An arginine sits just after a pair of glycines in a loop of the target, a BPL/LPL catalytic domain-containing protein from Thermotogota. The site around it includes an exposed strand edge, a hydrophobic patch on a helix and several other basic side chains.

Target sequence: MIVFETWNTPGDFNMALDVELGNLSYELKEPILRLYTWEKPTLSLGRHQKLWGINWDFVRAFSIPCVRRPTGGRGVFHHREITYSISIPEGHDLYNLKVLELYNVISDVIMDSLRDLGIEVKKDKGRRDNTPFCFRAPSIYEITLNGRKLVGSAQFRTREFILQHGSIILDYDGEFLGEIFNMPMSEVERSIIGIWNVVQVPFKKIVINLKRSFEKILGSRKERDLPDRIVKRARERAKEYIVFGSDGIGETLHSWNSDRKS

The starting design is a minibinder of 88 residues: MSWVFFLTFTVPLDDPSYEEFALFTLKLLDEEFFENRIEFYVSFDSDAKTREFNRGARFESEEELREFLRKIKDRFPGADYELSIEEE

Folding the sequences together gives this model.
Amino acid sequence: MIVFETWNTPGDFNMALDVELGNLSYELKEPILRLYTWEKPTLSLGRHQKLWGINWDFVRAFSIPCVRRPTGGRGVFHHREITYSISIPEGHDLYNLKVLELYNVISDVIMDSLRDLGIEVKKDKGRRDNTPFCFRAPSIYEITLNGRKLVGSAQFRTREFILQHGSIILDYDGEFLGEIFNMPMSEVERSIIGIWNVVQVPFKKIVINLKRSFEKILGSRKERDLPDRIVKRARERAKEYIVFGSDGIGETLHSWNSDRKS
Amino acid sequence: MSWVFFLTFTVPLDDPSYEEFALFTLKLLDEEFFENRIEFYVSFDSDAKTREFNRGARFESEEELREFLRKIKDRFPGADYELSIEEE
């Protein structure tokens, strides 16, 4: 596998780069792992997520950047996390896995890397392992610690590649998240957890363990710098992932939010 | 010319219909992907109050899209979901 590390990169660039690395993976016929963090605390929306249910007055008052992912799901606030991105090209054995099969293979690697750090993560497996058909199947795919979400993931599939990316939480601000998502802080604290809430592990050790664990399914790692042409292309396309901008759509969204004082 | 759908299914946290609907729609998307190489996206999360998932896919023809949606309707005739269809 090819491995890239990008730290403190802009959110619109991050979304564009995840897709451009999918294209690069297909071009090179090699899987690609990227590990990254965000330049600013940033709200990402699922590809066709509706804008209601988010406290846009608060988002605007704090100048929180907002981007749209190439993947599905709900809004995610990217703050103190490690984001992973995996591209698998057409022709690779893992490309032939079903959605949940591939998700489980990747999740098991992430769980192994966290367990090697002494973090006792689980998938929701209790009643489903020993009971008749259970309606909670989607919840058993979440990586949790003490029943609280630690990793959130989403997947995008094309003819050329599969992209799976996700957020591995290091820490969070429960009050701030509660304001963004219109939730009491106590409800946020019951729902999510970060690695640094339970163990003092250096950032570099988490990164090294993730890379080492992914070799089990993606092959020996080749650590490289991003090609300049790929960075340039991602920068040129980054604006496509901005939710708020100066175009007609951005003016409509600005009008909705600009009627409110921050 | 492409025909894109976006489906959102939202139920109370412990509603038993969520899992069956979620798994069936994933099964159909997997089938379309391996048979026809459709472009699609999914997520693997829940929230604290409701269970919501969304699915989106790109079909090359309206006929293929309508046949896909018919399979969902036939299996879950009483399901209450939001559906958006766009030509791109």
């Amino acid at each position: 596998m090819i491995v890239f590390e990008t730290w403190n990169t802009p959110g619109d660039f991050n979304m564009a780069l995840d897709v451009e690395l999918g294209n690069l993976s297909y071009e090179l016929k090699e899987p690609i792992l990227r590990l990254y963090t965000w330049e600013k605390p940033t709200l990402s929306l699922g590809r066709h997520q509706k804008l209601w249910g988010i406290n846009w007055d608060f988002v605007r008052a704090f100048s929180i950047p907002c981007v749209r992912r190439p993947t599905g799901g709900r809004g995610v606030f990217h703050h103190r996390e490690i984001t992973y991105s995996i591209s698998i090209p057409e022709g690779h054995d893992l490309y032939n896995l079903k959605v949940l099969e591939l998700y489980n293979v990747i999740s098991d690697v992430i769980m192994d890397s966290l367990r090697d750090l002494g973090i006792e993560v689980k998938k929701d497996k209790g009643r489903r392992d020993n009971t008749p058909f259970c309606f909670r199947a989607p919840s058993i795919y979440e990586i949790t610690l003490n029943g609280r979400k630690l990793v959130g993931s989403a997947q995008f599939r094309t003819r050329e590649f599969i992209l799976q990316h996700g957020s591995i939480i290091l820490d969070y601000d429960g009050e701030f998240l509660g304001e963004i998502f219109n939730m009491p802080m106590s409800e946020v604290e019951r729902s999510i957890i970060g690695i640094w809430n339970v163990v003092q592990v250096p950032f570099k050790k988490i990164v090294i363990n993730l890379k080492r664990s992914f070799e089990k399914i993606l092959g020996s790692r080749k650590e490289r710098d991003l090609p300049d042409r790929i960075v340039k292309r991602a920068r040129e396309r980054a604006k496509e992932y901005i939710v708020f901008g100066s175009d007609g759509i951005g003016e409509t969204l600005h009008s909705w939010n600009s009627d409110r004082k921050s | 010319m492409s025909w894109v759908f976006f489906l959102t299914f939202t139920v109370p946290l412990d509603d038993p219909s969520y899992e069956e609907f979620a798994l069936f729609t994933l099964k159909l998307l997997d089938e379309e992907f391996f048979e026809n190489r459709i472009e699609f996206y999914v997520s693997f999360d829940s929230d604290a109050k409701t269970r919501e998932f969304n699915r989106g896919a790109r079909f090359e023809s309206e006929e293929e899209l309508r046949e896909f949606l018919r399979k969902i309707k036939d299996r879950f005739p009483g399901a209450d979901y939001e559906l958006s269809i766009e030509e791109e």

Every structure and effect described here is computed from a model of the complex, not measured. Each variant is made from the incumbent, the best design so far, and compared with it.

At the start, the binder's second strand pairs with the target's strand edge, making backbone hydrogen bonds from binder F40, V42 and F44 to target R157, Q155 and S153. The binder's helix lies across target residues 95 to 100. The arginine after the glycines, target R74, forms a salt bridge with binder D45.

E19R/E39K is predicted to make binding much weaker. Binder position 19, in the helix, trades its contact with target C134 for one with G126. Binder E39, in a loop, rests against target F156 and T158, whereas lysine only grazes R157 and T158. The pose shifts, and binder E60 loses its salt bridge to target R159 while binder E82 gains one to target K50. Turning two acids into bases probably suits this basic surface poorly, although their effects cannot be separated.

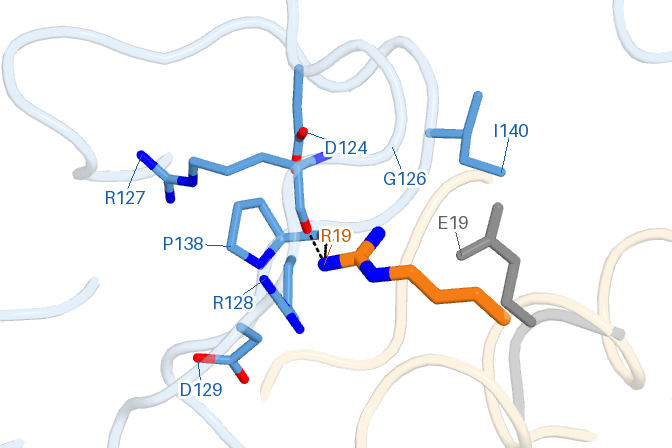
E19R near target G126, R127 and R128, with the old side chain in gray, the new one in orange and target residues in blue, as in the other close-ups. Throughout, dashed lines are the polar contacts of just the one model drawn; a bond that most other predictions lack is treated as absent in the text.

With D30Q applied, binding to the target is presumably reduced. Binder D30, in the helix, lies against target K98 and V99 and hydrogen bonds to the V99 backbone. Glutamine keeps that bond and the K98 contact but no longer packs against V99. Binder L26 picks up V99, while binder L23 and F34 lose target A137 and L97. A short, charged side chain may fit better between a backbone amide and a lysine.

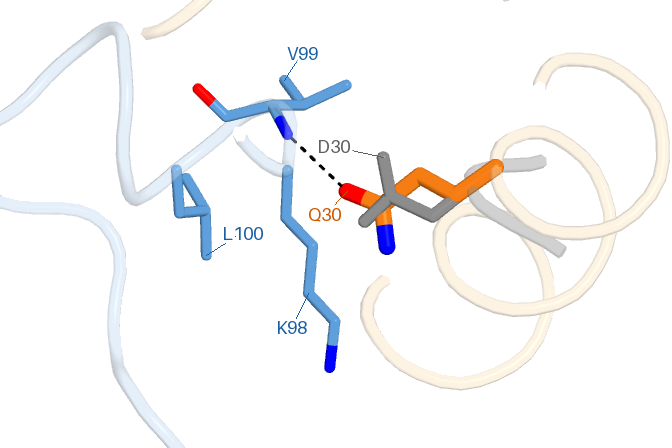
D30Q beside target K98, V99 and L100.

The variant D14T/E19P is predicted to be strongly destabilizing for binding. Binder D14, in a loop, has no consistent target contact beforehand, and binder E19 touches target C134. The variant cannot be placed reliably on the target, so its contacts are unknown. Proline lacks the amide hydrogen that a helix relies on, which makes E19P a plausible cause, but D14T may contribute.

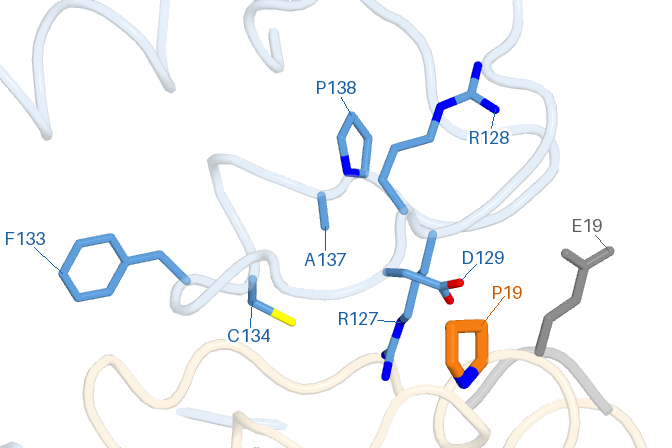
E19P near target F133, C134, A137 and P138.

D47N makes the modelled binding stronger. Binder D47, in the loop after the second strand, lies against target R74, and the asparagine only brushes it. Elsewhere, binder L23 moves from target A137 to I140, binder L26 gains target V99, binder N54 gains target G73, and binder E39 loses target T158. The local contact does not explain why removing a charge beside an arginine helps; the benefit may come from the resettled interface. D47N is carried forward in the new incumbent.

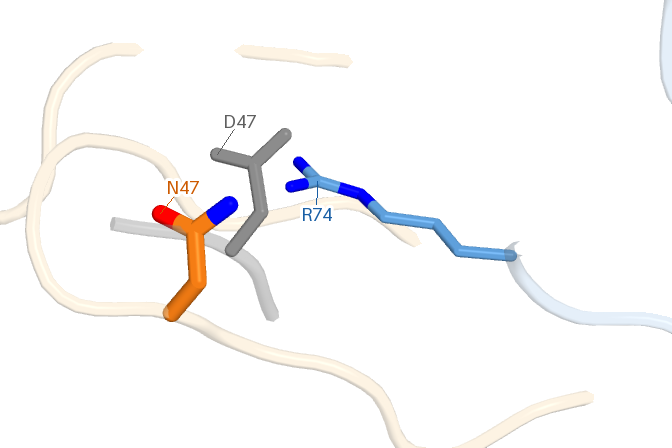
D47N beside target R74.

With R51Q applied, binding is expected to be greatly reduced. Binder R51, on the third strand, packs against target Y141, despite lying near the like charge of target K125. Glutamine holds no lasting contact. The pose shifts, binder L23 leaves target I140, and binder D30 loses both its packing and its hydrogen bond with target V99. Gains along the second strand do not compensate. Arginine's reach to the tyrosine ring seems to be worth more than any repulsion costs.

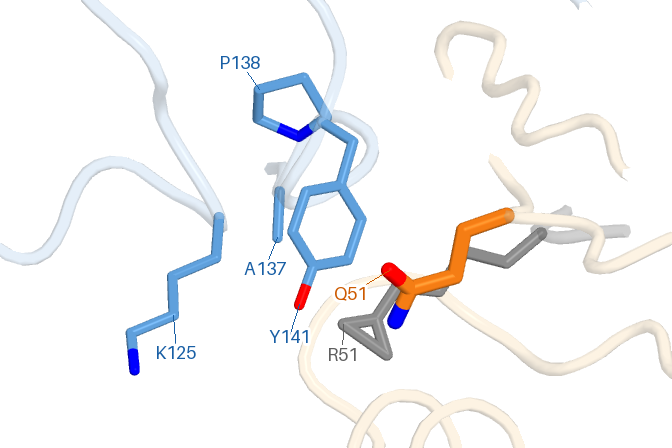
R51Q near target K125 and Y141.

The model rates N36A/E82A as highly destabilizing for binding. In the incumbent, binder N36 at the end of the helix just reaches target R159, and binder E82 on the fourth strand forms a salt bridge with target K50. Alanine can supply neither polar group, and no dependable pose emerges. The lost charge pair is a likely contributor, but the pair of mutations leaves its share uncertain.

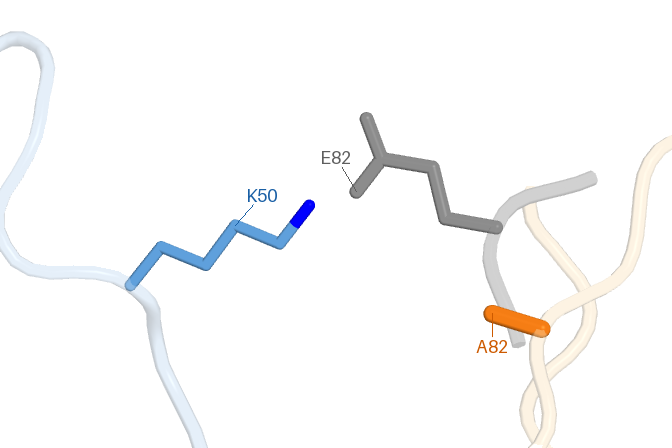
E82A near target K50, with the variant laid onto the earlier design's pose.

R51F/E82Q makes predicted binding far weaker. It replaces both the binder arginine that lies against target Y141 and the binder glutamate that pairs with target K50, and the model finds no convincing placement. Phenylalanine offers a ring for the tyrosine, and glutamine keeps glutamate's shape without its charge, but together they do not appear to stand in for the originals.

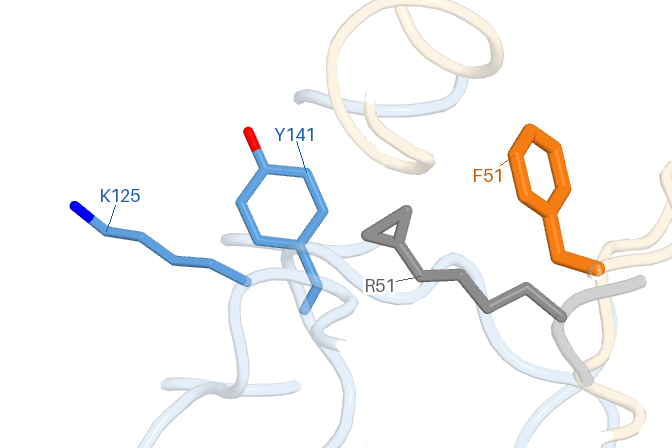
R51F near target K125 and Y141.

With K49Y/R51E applied, binding is presumably much reduced. Binder K49, in a loop, forms a salt bridge with target E187; tyrosine keeps the contact but loses the charge pairing. Glutamate at binder position 51 might seem a good partner for target K125, yet it settles on no target residue, and the Y141 contact disappears. As with R51Q, the pose shifts and binder L23 leaves target I140. This fits a need for arginine at 51, though K49Y may add to the loss.

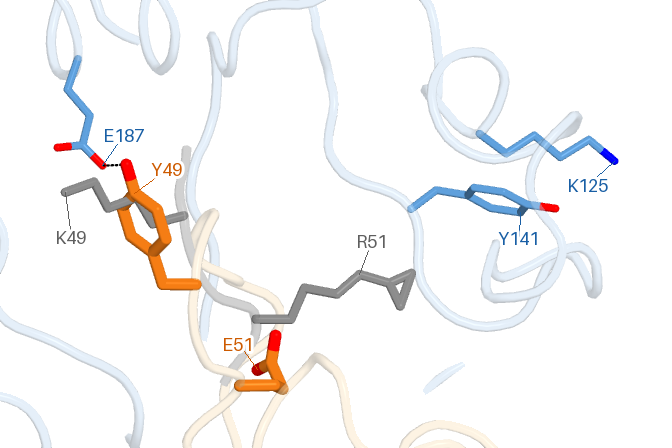
K49Y/R51E with target E187, K125 and Y141.

The variant V42Y/E52R is computed to be destabilizing for binding. Tyrosine at binder position 42 preserves the backbone pairing with target Q155 and adds packing against V99. Binder E52, on the third strand, forms a salt bridge with target R74, whereas arginine there makes no persistent contact. Binder N54 also loses target G73. Swapping an acid for a base next to R74 is the likelier culprit, although neither mutation is tested alone.

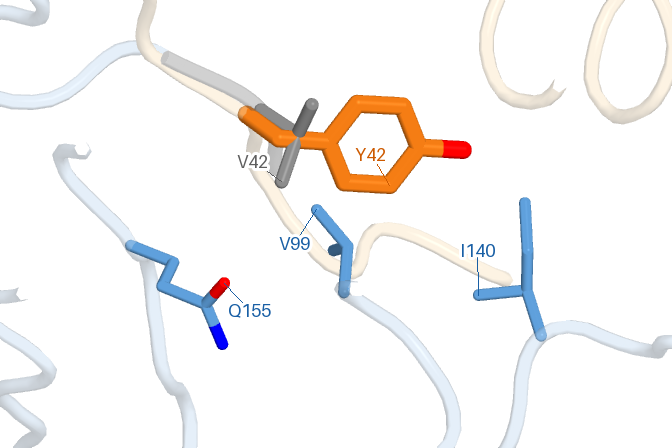
V42Y near target V99, I140 and Q155.

E82S is predicted to make binding weaker. Serine is short and uncharged, and the salt bridge from binder position 82 to target K50 disappears with nothing in its place. Binder L26 and N54 also lose target V99 and G73. This single mutation supports a role for the glutamate. Its penalty is smaller than those of N36A/E82A and R51F/E82Q, suggesting that the partner mutations add to those losses.

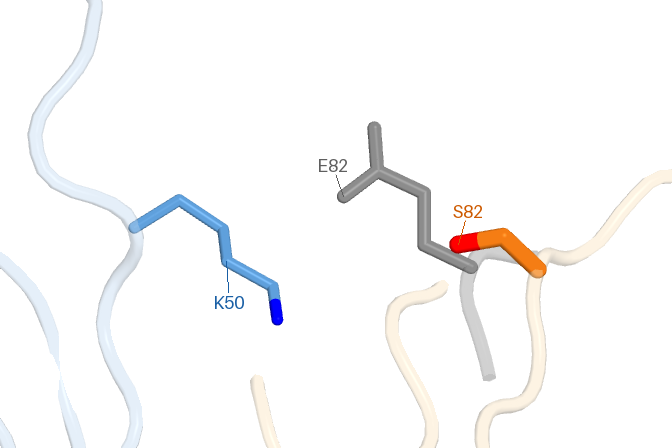
E82S near target K50.

With I38Y/F44K applied, binding is expected to fall sharply. Binder I38, in a loop, makes only glancing contact with target R157. Binder F44, on the second strand, nestles among target V99, L100, Y103, A154 and Q155. The variant has no trustworthy pose. Putting a charge into that largely hydrophobic pocket is probably costly, though the bulkier residue at 38 may also matter.

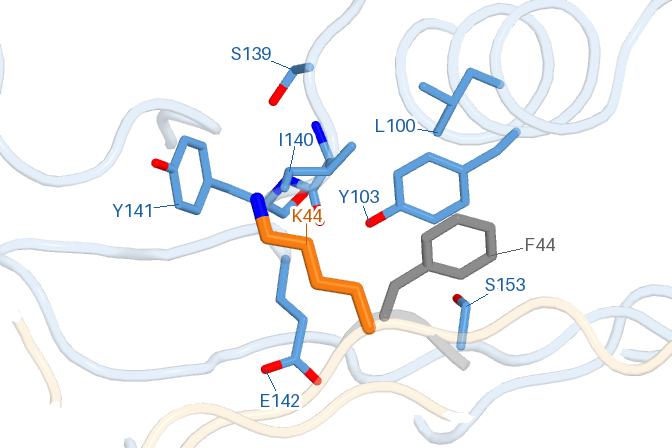
F44K near target L100, Y103 and I140, with the variant laid onto the earlier design's pose.

The variant L13F is modelled as strongly destabilizing for binding. Neither leucine nor phenylalanine at this binder loop position keeps any contact with the target, so the contacts do not explain the result. The larger ring might disturb the binder's own packing.

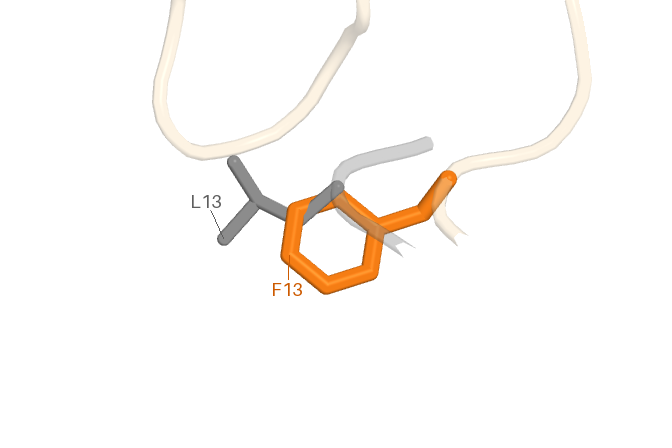
L13F, with no target residue close enough to be drawn.

E39W/F44V makes computed binding much weaker. In the incumbent, binder E39 forms a salt bridge with target R47 and lies against F156, while binder F44 fills the pocket by target L100 and Y103. Tryptophan removes the charge, valine is much smaller than the ring it replaces, and the complex cannot be modelled with confidence. Either loss could be responsible.

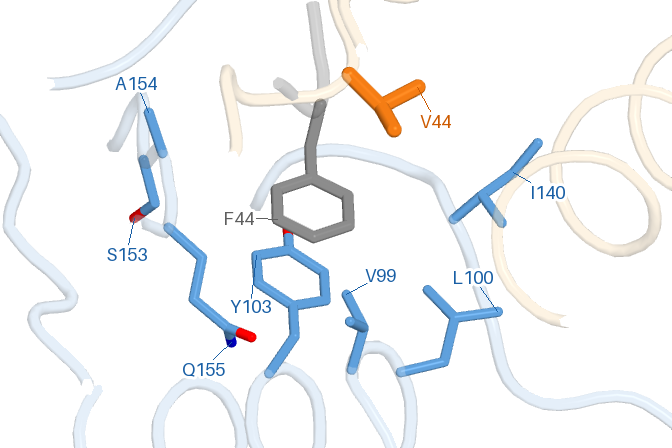
F44V near target V99, L100 and Y103, with the variant laid onto the earlier design's pose.

With E19V/F44L applied, binding is presumably far poorer. Binder E19 touches target I140 in the incumbent, and valine is less suited to a helix. Leucine keeps binder position 44 hydrophobic but lacks the flat ring that meets target L100 and Y103. Again no reliable pose results. The pattern suggests that the pocket prefers phenylalanine, but every replacement at 44, like every one at 19, comes with a second mutation.

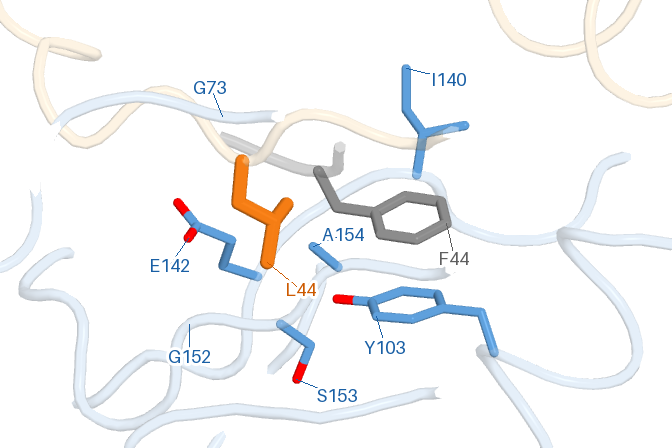
F44L near target Y103, I140 and A154, with the variant laid onto the earlier design's pose.

The variant F6D/T50D is predicted to be stabilizing for binding. Binder position 6, on the first strand, touches target H48 as either phenylalanine or aspartate. In the loop at binder position 50, threonine's hydrogen bond to target R74 becomes a salt bridge. Binder D45 regains its own salt bridge to R74, binder S43 hydrogen bonds to the target G73 backbone, and binder F44 trades target V99 and A154 for I140. Added negative charge around R74 is a plausible source of the gain, but neither mutation is isolated. Both are carried forward.

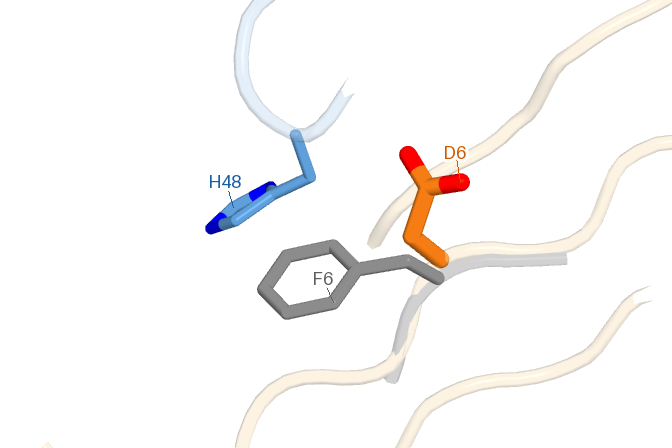
F6D beside target H48.

The best design overall is therefore F6D/D47N/T50D, which has a confidently modelled interface and is predicted to bind far better than the start: MSWVFDLTFTVPLDDPSYEEFALFTLKLLDEEFFENRIEFYVSFDSNAKDREFNRGARFESEEELREFLRKIKDRFPGADYELSIEEE

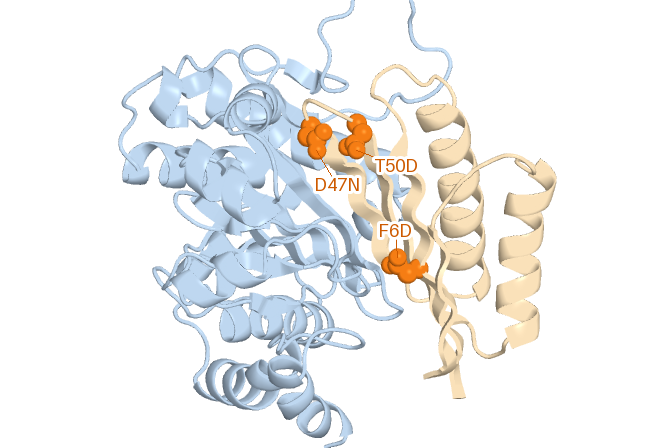
The whole final complex, with the target in pale blue, the binder in pale orange and the side chains that differ from the start as orange spheres.

Against this target, the predictions favor a binder strand that pairs with target Q155 and R157 through the backbone of positions 42 and 40. Hydrophobic side chains surround that pairing: binder L23, L26, F33, F34 and F40 cover target I140, residues 95 to 100 and R157, and binder F44 appears best left aromatic. These contacts are joined by binder Y41, which lies against target H48 and F156. Around target R74, the favored arrangement is acids at binder positions 45, 50 and 52, with neutral asparagine at 47.

Single mutations also favor keeping binder D30 by the target V99 backbone, along with R51, E82 and L13, even though these last three are not among the final model's main contacts. The predictions discourage turning the binder's acids into bases on this basic surface, putting proline in the helix, and shrinking or charging position 44, though each of these lessons rests on paired mutations.